A nanobody against the single-strand DNA-binding protein of Rhodothermus profundi

The target is the single-strand DNA-binding protein of Rhodothermus profundi.

Target sequence: MGQEHLQRTVNQVILLGRLAVLPERMSEEKGLPVCRMQLVTEEWTHDAAGALTTRTEHHVLQAEGALADFCLQRLVPGQQLYIEGVLRRNEQAAHGQPWPVVVHVQKLLVASWKTDIEAEDREPQ

Starting nanobody, numbered sequentially along the chain: QVQLQESGGGLVQAGGSLRLSCAASGGTSNIFQMAWFRQAPGKAREFAAGIRVPIGVTDYEDSVKGRFTISRDNAKNTMYLQMNSLKPEDTAVYYCAAFLWPPDGVGLLTRDDYYWGKGTQVTVSS

Structure prediction before any mutation:
């Protein structure tokens, strides 16, 4: 008869932030590389007294396969990253793991304005 | 393939205003960021203002902050640069540039990944 129909839901995360540390290989070693990253975002906010201050959030990102290889080979701390992904519960988060929810990365772009253009105007190797 | 057409350049007295436009056509659904670069006589092309299209985040070169405003009309795929309080040192050819998402959604920005317009001359007389 008809096909089964999933009810429409949305699970999407968008982040723009800076890579805090080198990507860490989380290897299950069984066919797909896995890496973990920490992305830092900052925003202006107000404290209880109404003074302007900043809020810093640390996000645990996880990438798999070719994307994990790219991250492990090419990313360095301090790079600004644009991330699209989905929230996933870390099913191994029981028993002392500090991150029960991670962002599973679907798209990643190293975002820059000036540095990439200035590098392109320089002599090639 | 994305094509970019600048307009709105011209001659203006110091203290005046101009509004530049950059119309994008041809496969524009994948634009990640757009920017204005400028090249003054005898100088390298340099970033002036930019917008990251999916999230609307803007950024400016320090020398134009508070005087220039970048915006985008998503329905028309047109980016604008409102330039106020113009100075003779703003004299340059202004280029529109667009960066598209890589096909696999992963990448580093390089010069070869930008599409460029032909540029529009802005001349600010003292």
């Amino acid at each position: 008869m008809g096909q089964e129909h999933l009810q429409r839901t949305v699970n999407q995360v968008i982040l723009l932030g800076r890579l805090a540390v080198l990507p860490e290989r989380m290897s299950e070693e069984k066919g797909l590389p896995v890496c973990r990253m920490q992305l830092v975002t900052e925003e202006w906010t107000h404290d209880a007294a109404g003074a302007l201050t900043t809020r810093t959030e640390h996000h645990v990102l996880q990438a798999e396969g070719a994307l994990a290889d790219f991250c492990l080979q090419r990313l360095v701390p301090g790079q600004q990253l644009y991330i699209e992904g989905v929230l996933r519960r870390n099913e191994q988060a029981a028993h002392g793991q500090p991150w029960p929810v991670v962002v599973h990365v679907q798209k990643l772009l190293v975002a820059s304005w000036k540095t990439d253009i200035e590098a392109e105007d320089r002599e090639p190797q | 393939q994305v094509q970019l057409q600048e307009s709105g350049g011209g001659l203006v007295q110091a203290g005046g205003s101009l509004r530049l436009s950059c119309a994008a056509s041809g496969g524009t659904s994948n634009i990640f960021q757009m920017a204005w670069f400028r090249q003054a006589p005898g100088k390298a092309r340099e970033f002036a203002a930019g917008i990251r299209v999916p999230i609307g985040v803007t950024d400016y070169e320090d020398s134009v902050k508070g005087r220039f405003t970048i915006s985008r009309d998503n329905a028309k795929n047109t980016m604008y640069l409102q330039m106020n309080s113009l100075k003779p040192e703003d004299t340059a050819v202004y280029y529109c540039a667009a960066f598209l998402w890589p096909p696999d959604g992963v990448g580093l920005l390089t010069r070869d990944d930008y599409y460029w317009g032909k540029g529009t001359q802005v001349t600010v007389s003292s």

All structures and effects on binding described here come from building and scoring computer models, and none is measured.

Trial 1. The change T110R replaces Thr110 in the binder's CDR3, a residue with no consistent target contact. The variant ranks level with the starting design, which remains the reference, the best design so far and the basis for the next change. The new arginine lies near target Arg74, bringing two positive charges together at no apparent net cost.

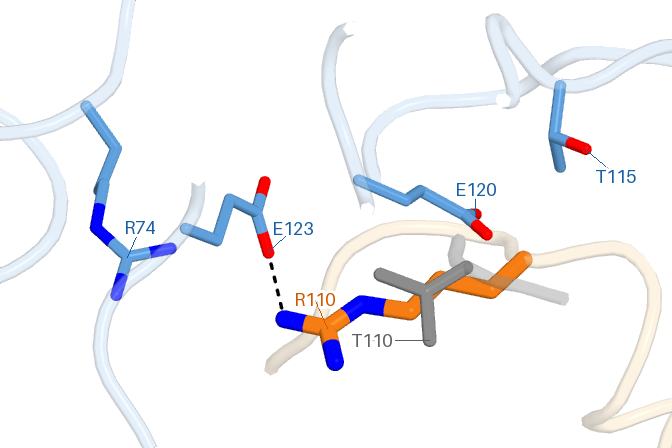
T110R is shown with target Arg74, Thr115, Glu120 and Glu123, with the old side chain in gray, the new one in orange and target residues in blue. Dashes in these pictures mark polar contacts in a single prediction; the description keeps to bonds found in a majority of the models.

Trial 2. In CDR2, G50K puts lysine in place of a glycine that grazes target Trp113. The variant scores far below the reference. The calculation cannot place it reliably on the target, possibly because a long, charged side chain intrudes on the space that the tryptophan occupies.

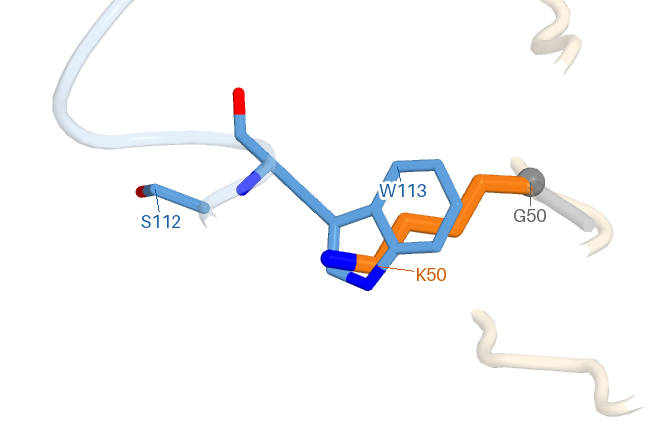
G50K is overlaid on the reference pose beside target Ser112 and Trp113.

Trial 3. G107P alters a CDR3 glycine whose backbone forms hydrogen bonds with the backbone of target Leu108 and Val110. The change is strongly disfavored by the calculation, and no dependable binding arrangement emerges. Proline lacks an amide hydrogen and restricts the main chain, so it probably breaks the pairing with this target strand.

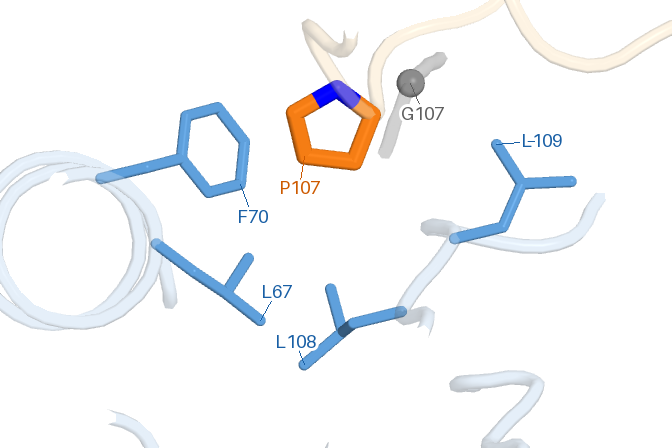
G107P is shown with target Leu67, Phe70, Leu108 and Leu109.

Trial 4. Binder Gly105, also in CDR3, makes a main-chain hydrogen bond to target Leu108, and G105H gives it an imidazole side chain. This variant comes out far behind in the prediction. Its placement is uncertain; the ring may crowd the target strand, or the loop may need a conformation that only glycine adopts easily.

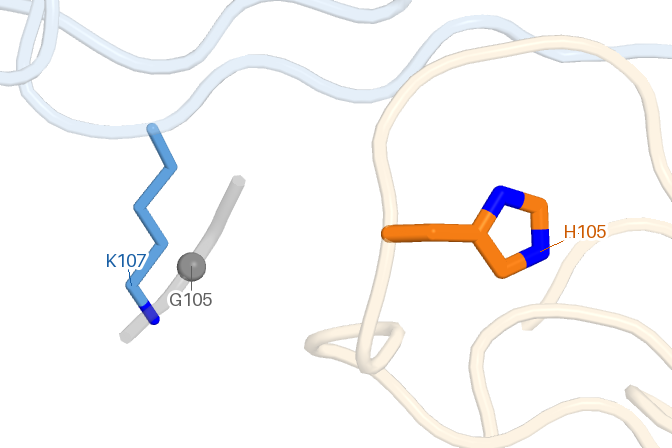
G105H is overlaid on the reference pose near target Lys107.

Trial 5. F32Y adds a hydroxyl to the CDR1 phenylalanine that rests against target Tyr82 and Leu109. The design ranks much lower than the reference. No trustworthy complex is available to show why, but the hydroxyl may lack room or a hydrogen-bonding partner.

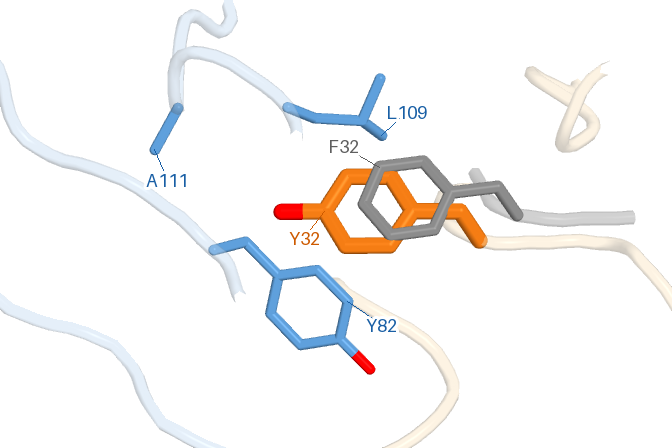
F32Y appears with target Tyr82, Leu109 and Ala111.

Trial 6. D59L exchanges a CDR2 aspartate lying against target Trp113 for a hydrophobic residue of similar size. The modelled interface deteriorates. Leucine still meets the tryptophan, and binder Glu61 gains a salt bridge to target Lys114, but binder Ala35 loses its contact with Trp113. The tryptophan may therefore sit less snugly, a loss that the salt bridge apparently does not repay.

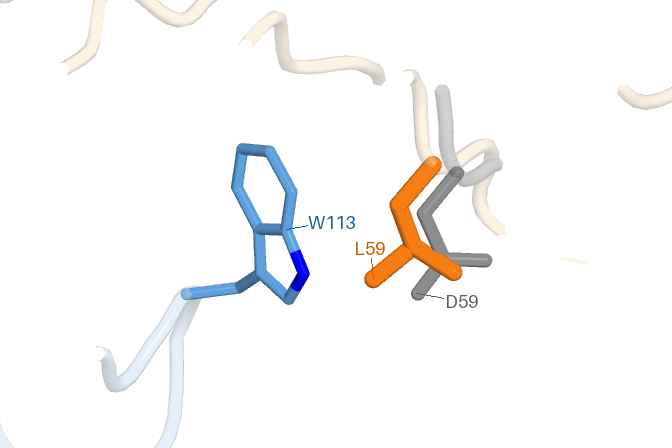
D59L is shown beside target Trp113.

Trial 7. I51P introduces proline at a CDR2 isoleucine that has only marginal contact with target Trp113. The variant scores well below the reference, with no settled position on the target. Since there is little direct contact to lose, the likelier cause is distortion of the backbone supporting binder Arg52, which touches target Leu16, Gln80 and Trp113.

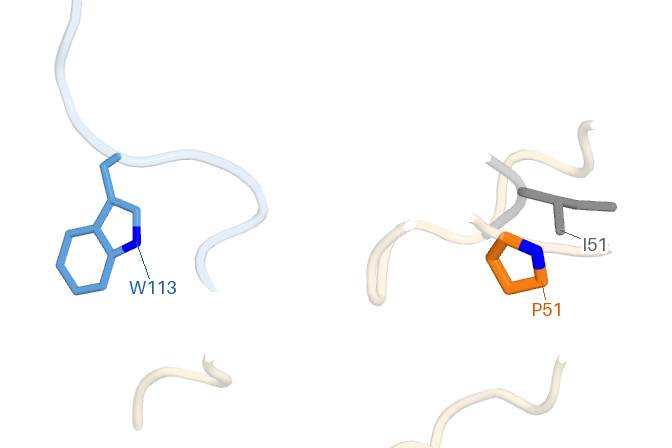
I51P is drawn with target Trp113.

Trial 8. G105K places lysine at the CDR3 glycine that hydrogen-bonds to the backbone of target Leu108. The calculation strongly disfavors it and yields no reliable complex. A flexible side chain thus fares like the histidine ring, suggesting that the difficulty lies in giving up glycine.

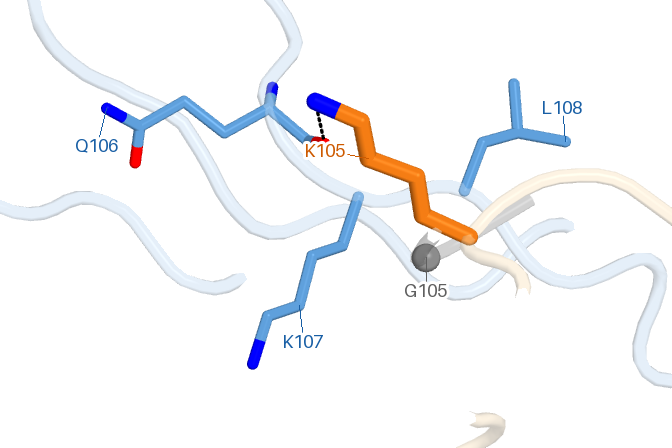
G105K is shown with target Gln106, Lys107 and Leu108.

Trial 9. F32P substitutes proline for the CDR1 phenylalanine that contacts target Tyr82 and Leu109. The prediction is essentially unchanged, and the reference is retained. Pro32 keeps the Tyr82 contact, while binder Gln33 takes up target Leu109. Binder Ile55 and Trp101 gain contacts with target Ile14 and Glu84, respectively, and binder Arg52 loses its hydrogen bond to target Gln80. These shifts seem to cancel, so the site may accommodate a smaller residue more readily than a larger, more polar one.

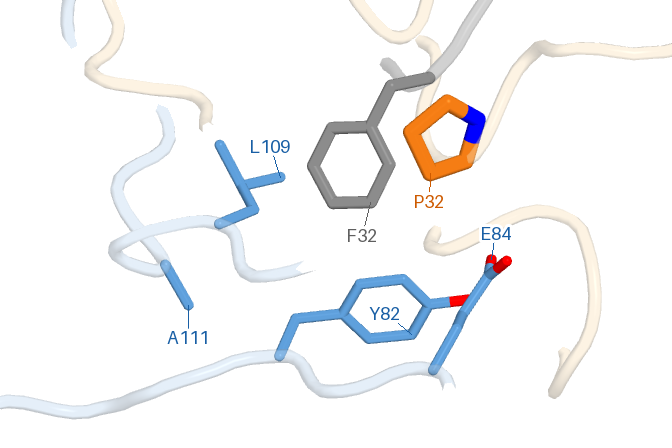
F32P appears with target Tyr82, Glu84, Leu109 and Ala111.

Trial 10. Tyr114 in the binder's CDR3 lightly brushes target Ser112 and Trp113, and Y114H gives it a smaller, more polar ring. The variant ranks far lower and cannot be positioned with confidence. The tyrosine's sparse target contacts do not explain so large an effect; it may instead help to hold CDR3 in shape.

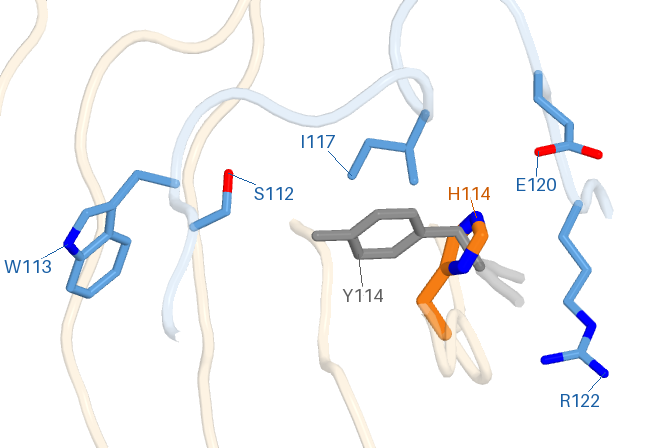
Y114H is shown with target Ser112, Trp113, Ile117, Glu120 and Arg122.

Trial 11. G105L brings a hydrophobic side chain to the CDR3 glycine paired with target Leu108. It comes out far behind the reference, again without a credible modelled complex. Aromatic, charged and aliphatic replacements have now behaved alike, which points to a need for glycine's small size or backbone freedom.

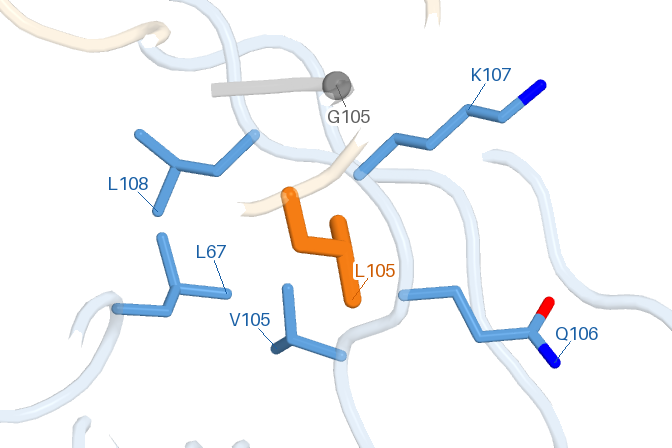
G105L is drawn with target Leu67, Val105, Gln106, Lys107 and Leu108.

Trial 12. L108I moves the side-chain branch of the binder's own Leu108, a CDR3 residue nestled against target Phe70 and Val110. The modelled interface improves, and this variant becomes the reference. Ile108 keeps both contacts and also reaches target Arg74, although binder Phe99 loses touch with target Leu109. Isoleucine may fit better between the target's helix and strand, and its beta branching may favor an extended backbone.

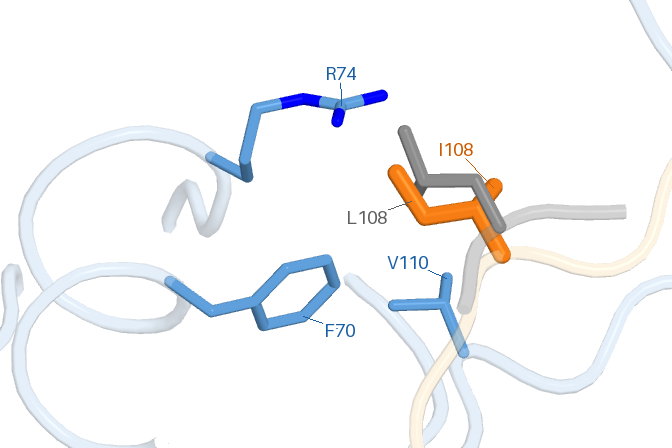
L108I is shown with target Phe70, Arg74 and Val110.

Trial 13. On this new background, G50R puts arginine at the CDR2 glycine bordering target Trp113. The design scores far below the reference, and its binding geometry is unresolved. As with lysine, the likely explanation is that a long, positive side chain cannot be accommodated beside the tryptophan.

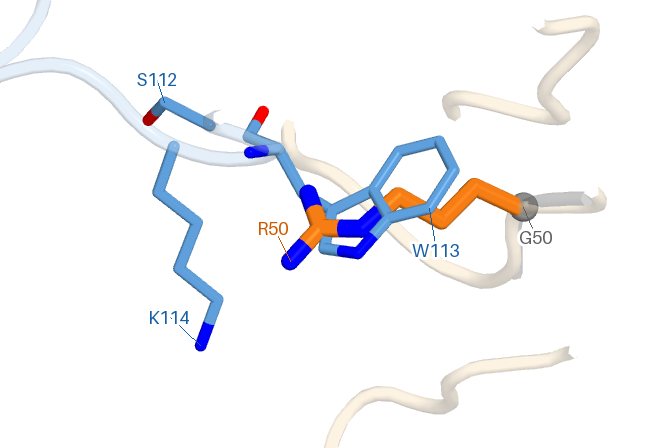
G50R is overlaid on the reference pose near target Ser112, Trp113 and Lys114.

Trial 14. L109I alters binder Leu109 in CDR3, which in the current reference touches target Ala111 and shares a backbone hydrogen bond with target Val110. The variant comes out ahead in the prediction and becomes the reference, carrying both isoleucines. Ile109 makes the same contacts, and binder Phe99 regains its contact with target Leu109. The benefit may be indirect, with a second beta-branched residue steadying the loop along the target strand.

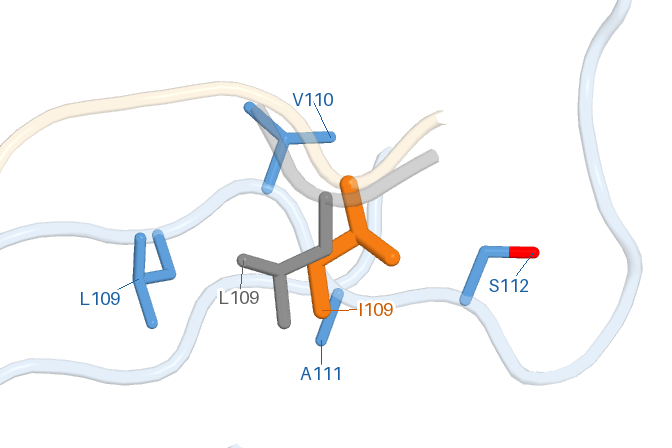
L109I appears with target Leu109, Val110, Ala111 and Ser112.

Trial 15. V106P replaces the CDR3 valine that leans on Leu67 and Phe70 of the target helix. The change is heavily disfavored by the calculation, which finds no convincing placement. Proline probably disturbs both this hydrophobic contact and the alignment of the flanking binder glycines, whose backbones bond to the target.

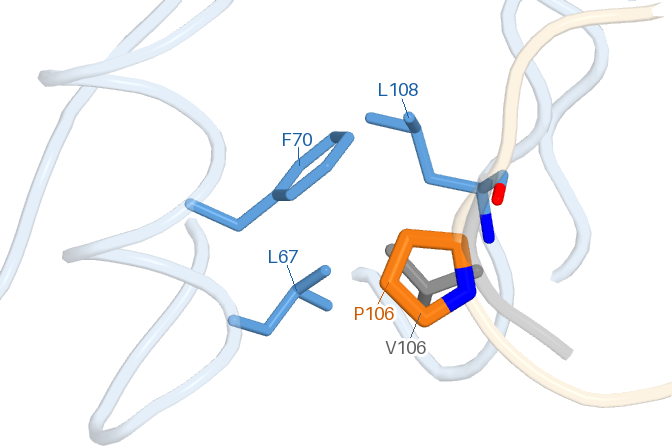
V106P is shown with target Leu67, Phe70 and Leu108.

Trial 16. T110R is now made in the design with both isoleucines, where CDR3 Thr110 has a glancing contact with target Asp116. The variant ranks higher and is adopted as the reference. Arg110 again lies close to the similarly charged target Arg74, so its contacts do not account for the gain. The contrast with trial 1 suggests that its effect depends on the neighboring changes.

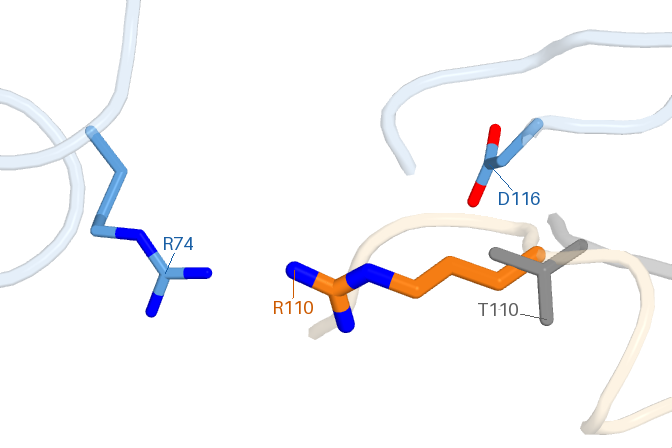
T110R is drawn with target Arg74 and Asp116.

Trial 17. Y114N puts a small amide in place of the CDR3 tyrosine at the fringe of target Ser112 and Trp113. The variant scores far below the reference, which is kept. No reliable complex is obtained, as with histidine, supporting the inference that the large aromatic side chain has a structural role in the binder.

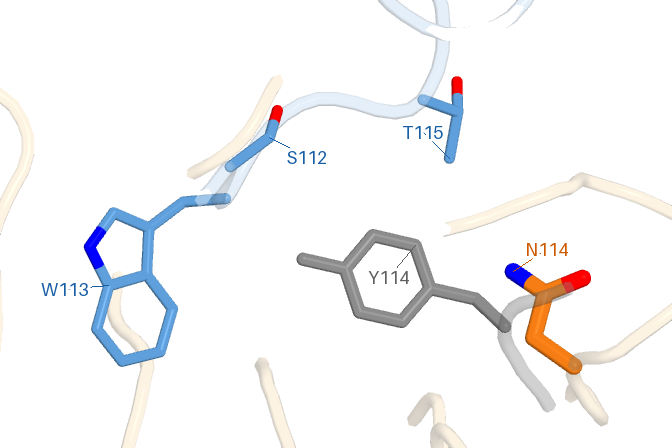
Y114N is shown with target Ser112, Trp113 and Thr115.

The best design overall is that of trial 16, which carries L108I, L109I and T110R. It ranks far above the starting design, and its interface is predicted with confidence.

Final sequence: QVQLQESGGGLVQAGGSLRLSCAASGGTSNIFQMAWFRQAPGKAREFAAGIRVPIGVTDYEDSVKGRFTISRDNAKNTMYLQMNSLKPEDTAVYYCAAFLWPPDGVGIIRRDDYYWGKGTQVTVSS

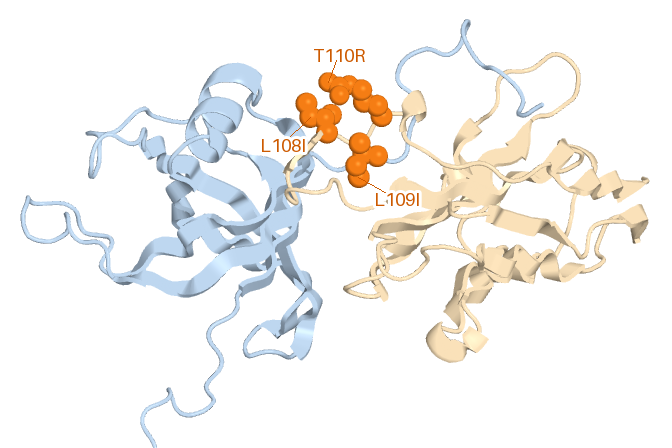
The whole final complex is shown with the target in pale blue, the binder in pale orange and the side chains that differ from the start as orange spheres.

Against this target, the predictions favor a CDR3 that pairs its backbone with the strand containing target Leu108 and Val110. Binder Gly105, Gly107 and Ile109 supply the hydrogen bonds, while the hydrophobic Val106 and Ile108 between them cover target Leu67, Phe70 and Val110. Isoleucine is preferred to leucine at binder positions 108 and 109, and arginine at 110 is favored once both are present, for reasons the contacts leave open. Position 105 is best left as glycine, and proline is to be avoided at 106 and 107.

The predictions also favor preserving the site around target Trp113, formed by binder Gln33, Ala35, Phe47, Arg52 and Asp59. Aspartate, which hydrogen-bonds to the tryptophan in the final model, is preferred to leucine at 59. Long, positive side chains at binder position 50 and proline at 51 are strongly disfavored.

Finally, the target strand surface around Leu16, Tyr82 and Leu109 is met by aromatic and aliphatic binder residues: Phe32, Ile55, Phe99, Trp101 and Pro102. Of these only position 32 is varied, and it tolerates proline but not tyrosine. The predictions favor keeping binder Tyr114 over smaller polar residues as well; like Gly50 and Ile51, it shows that a residue with little target contact is not necessarily free to change.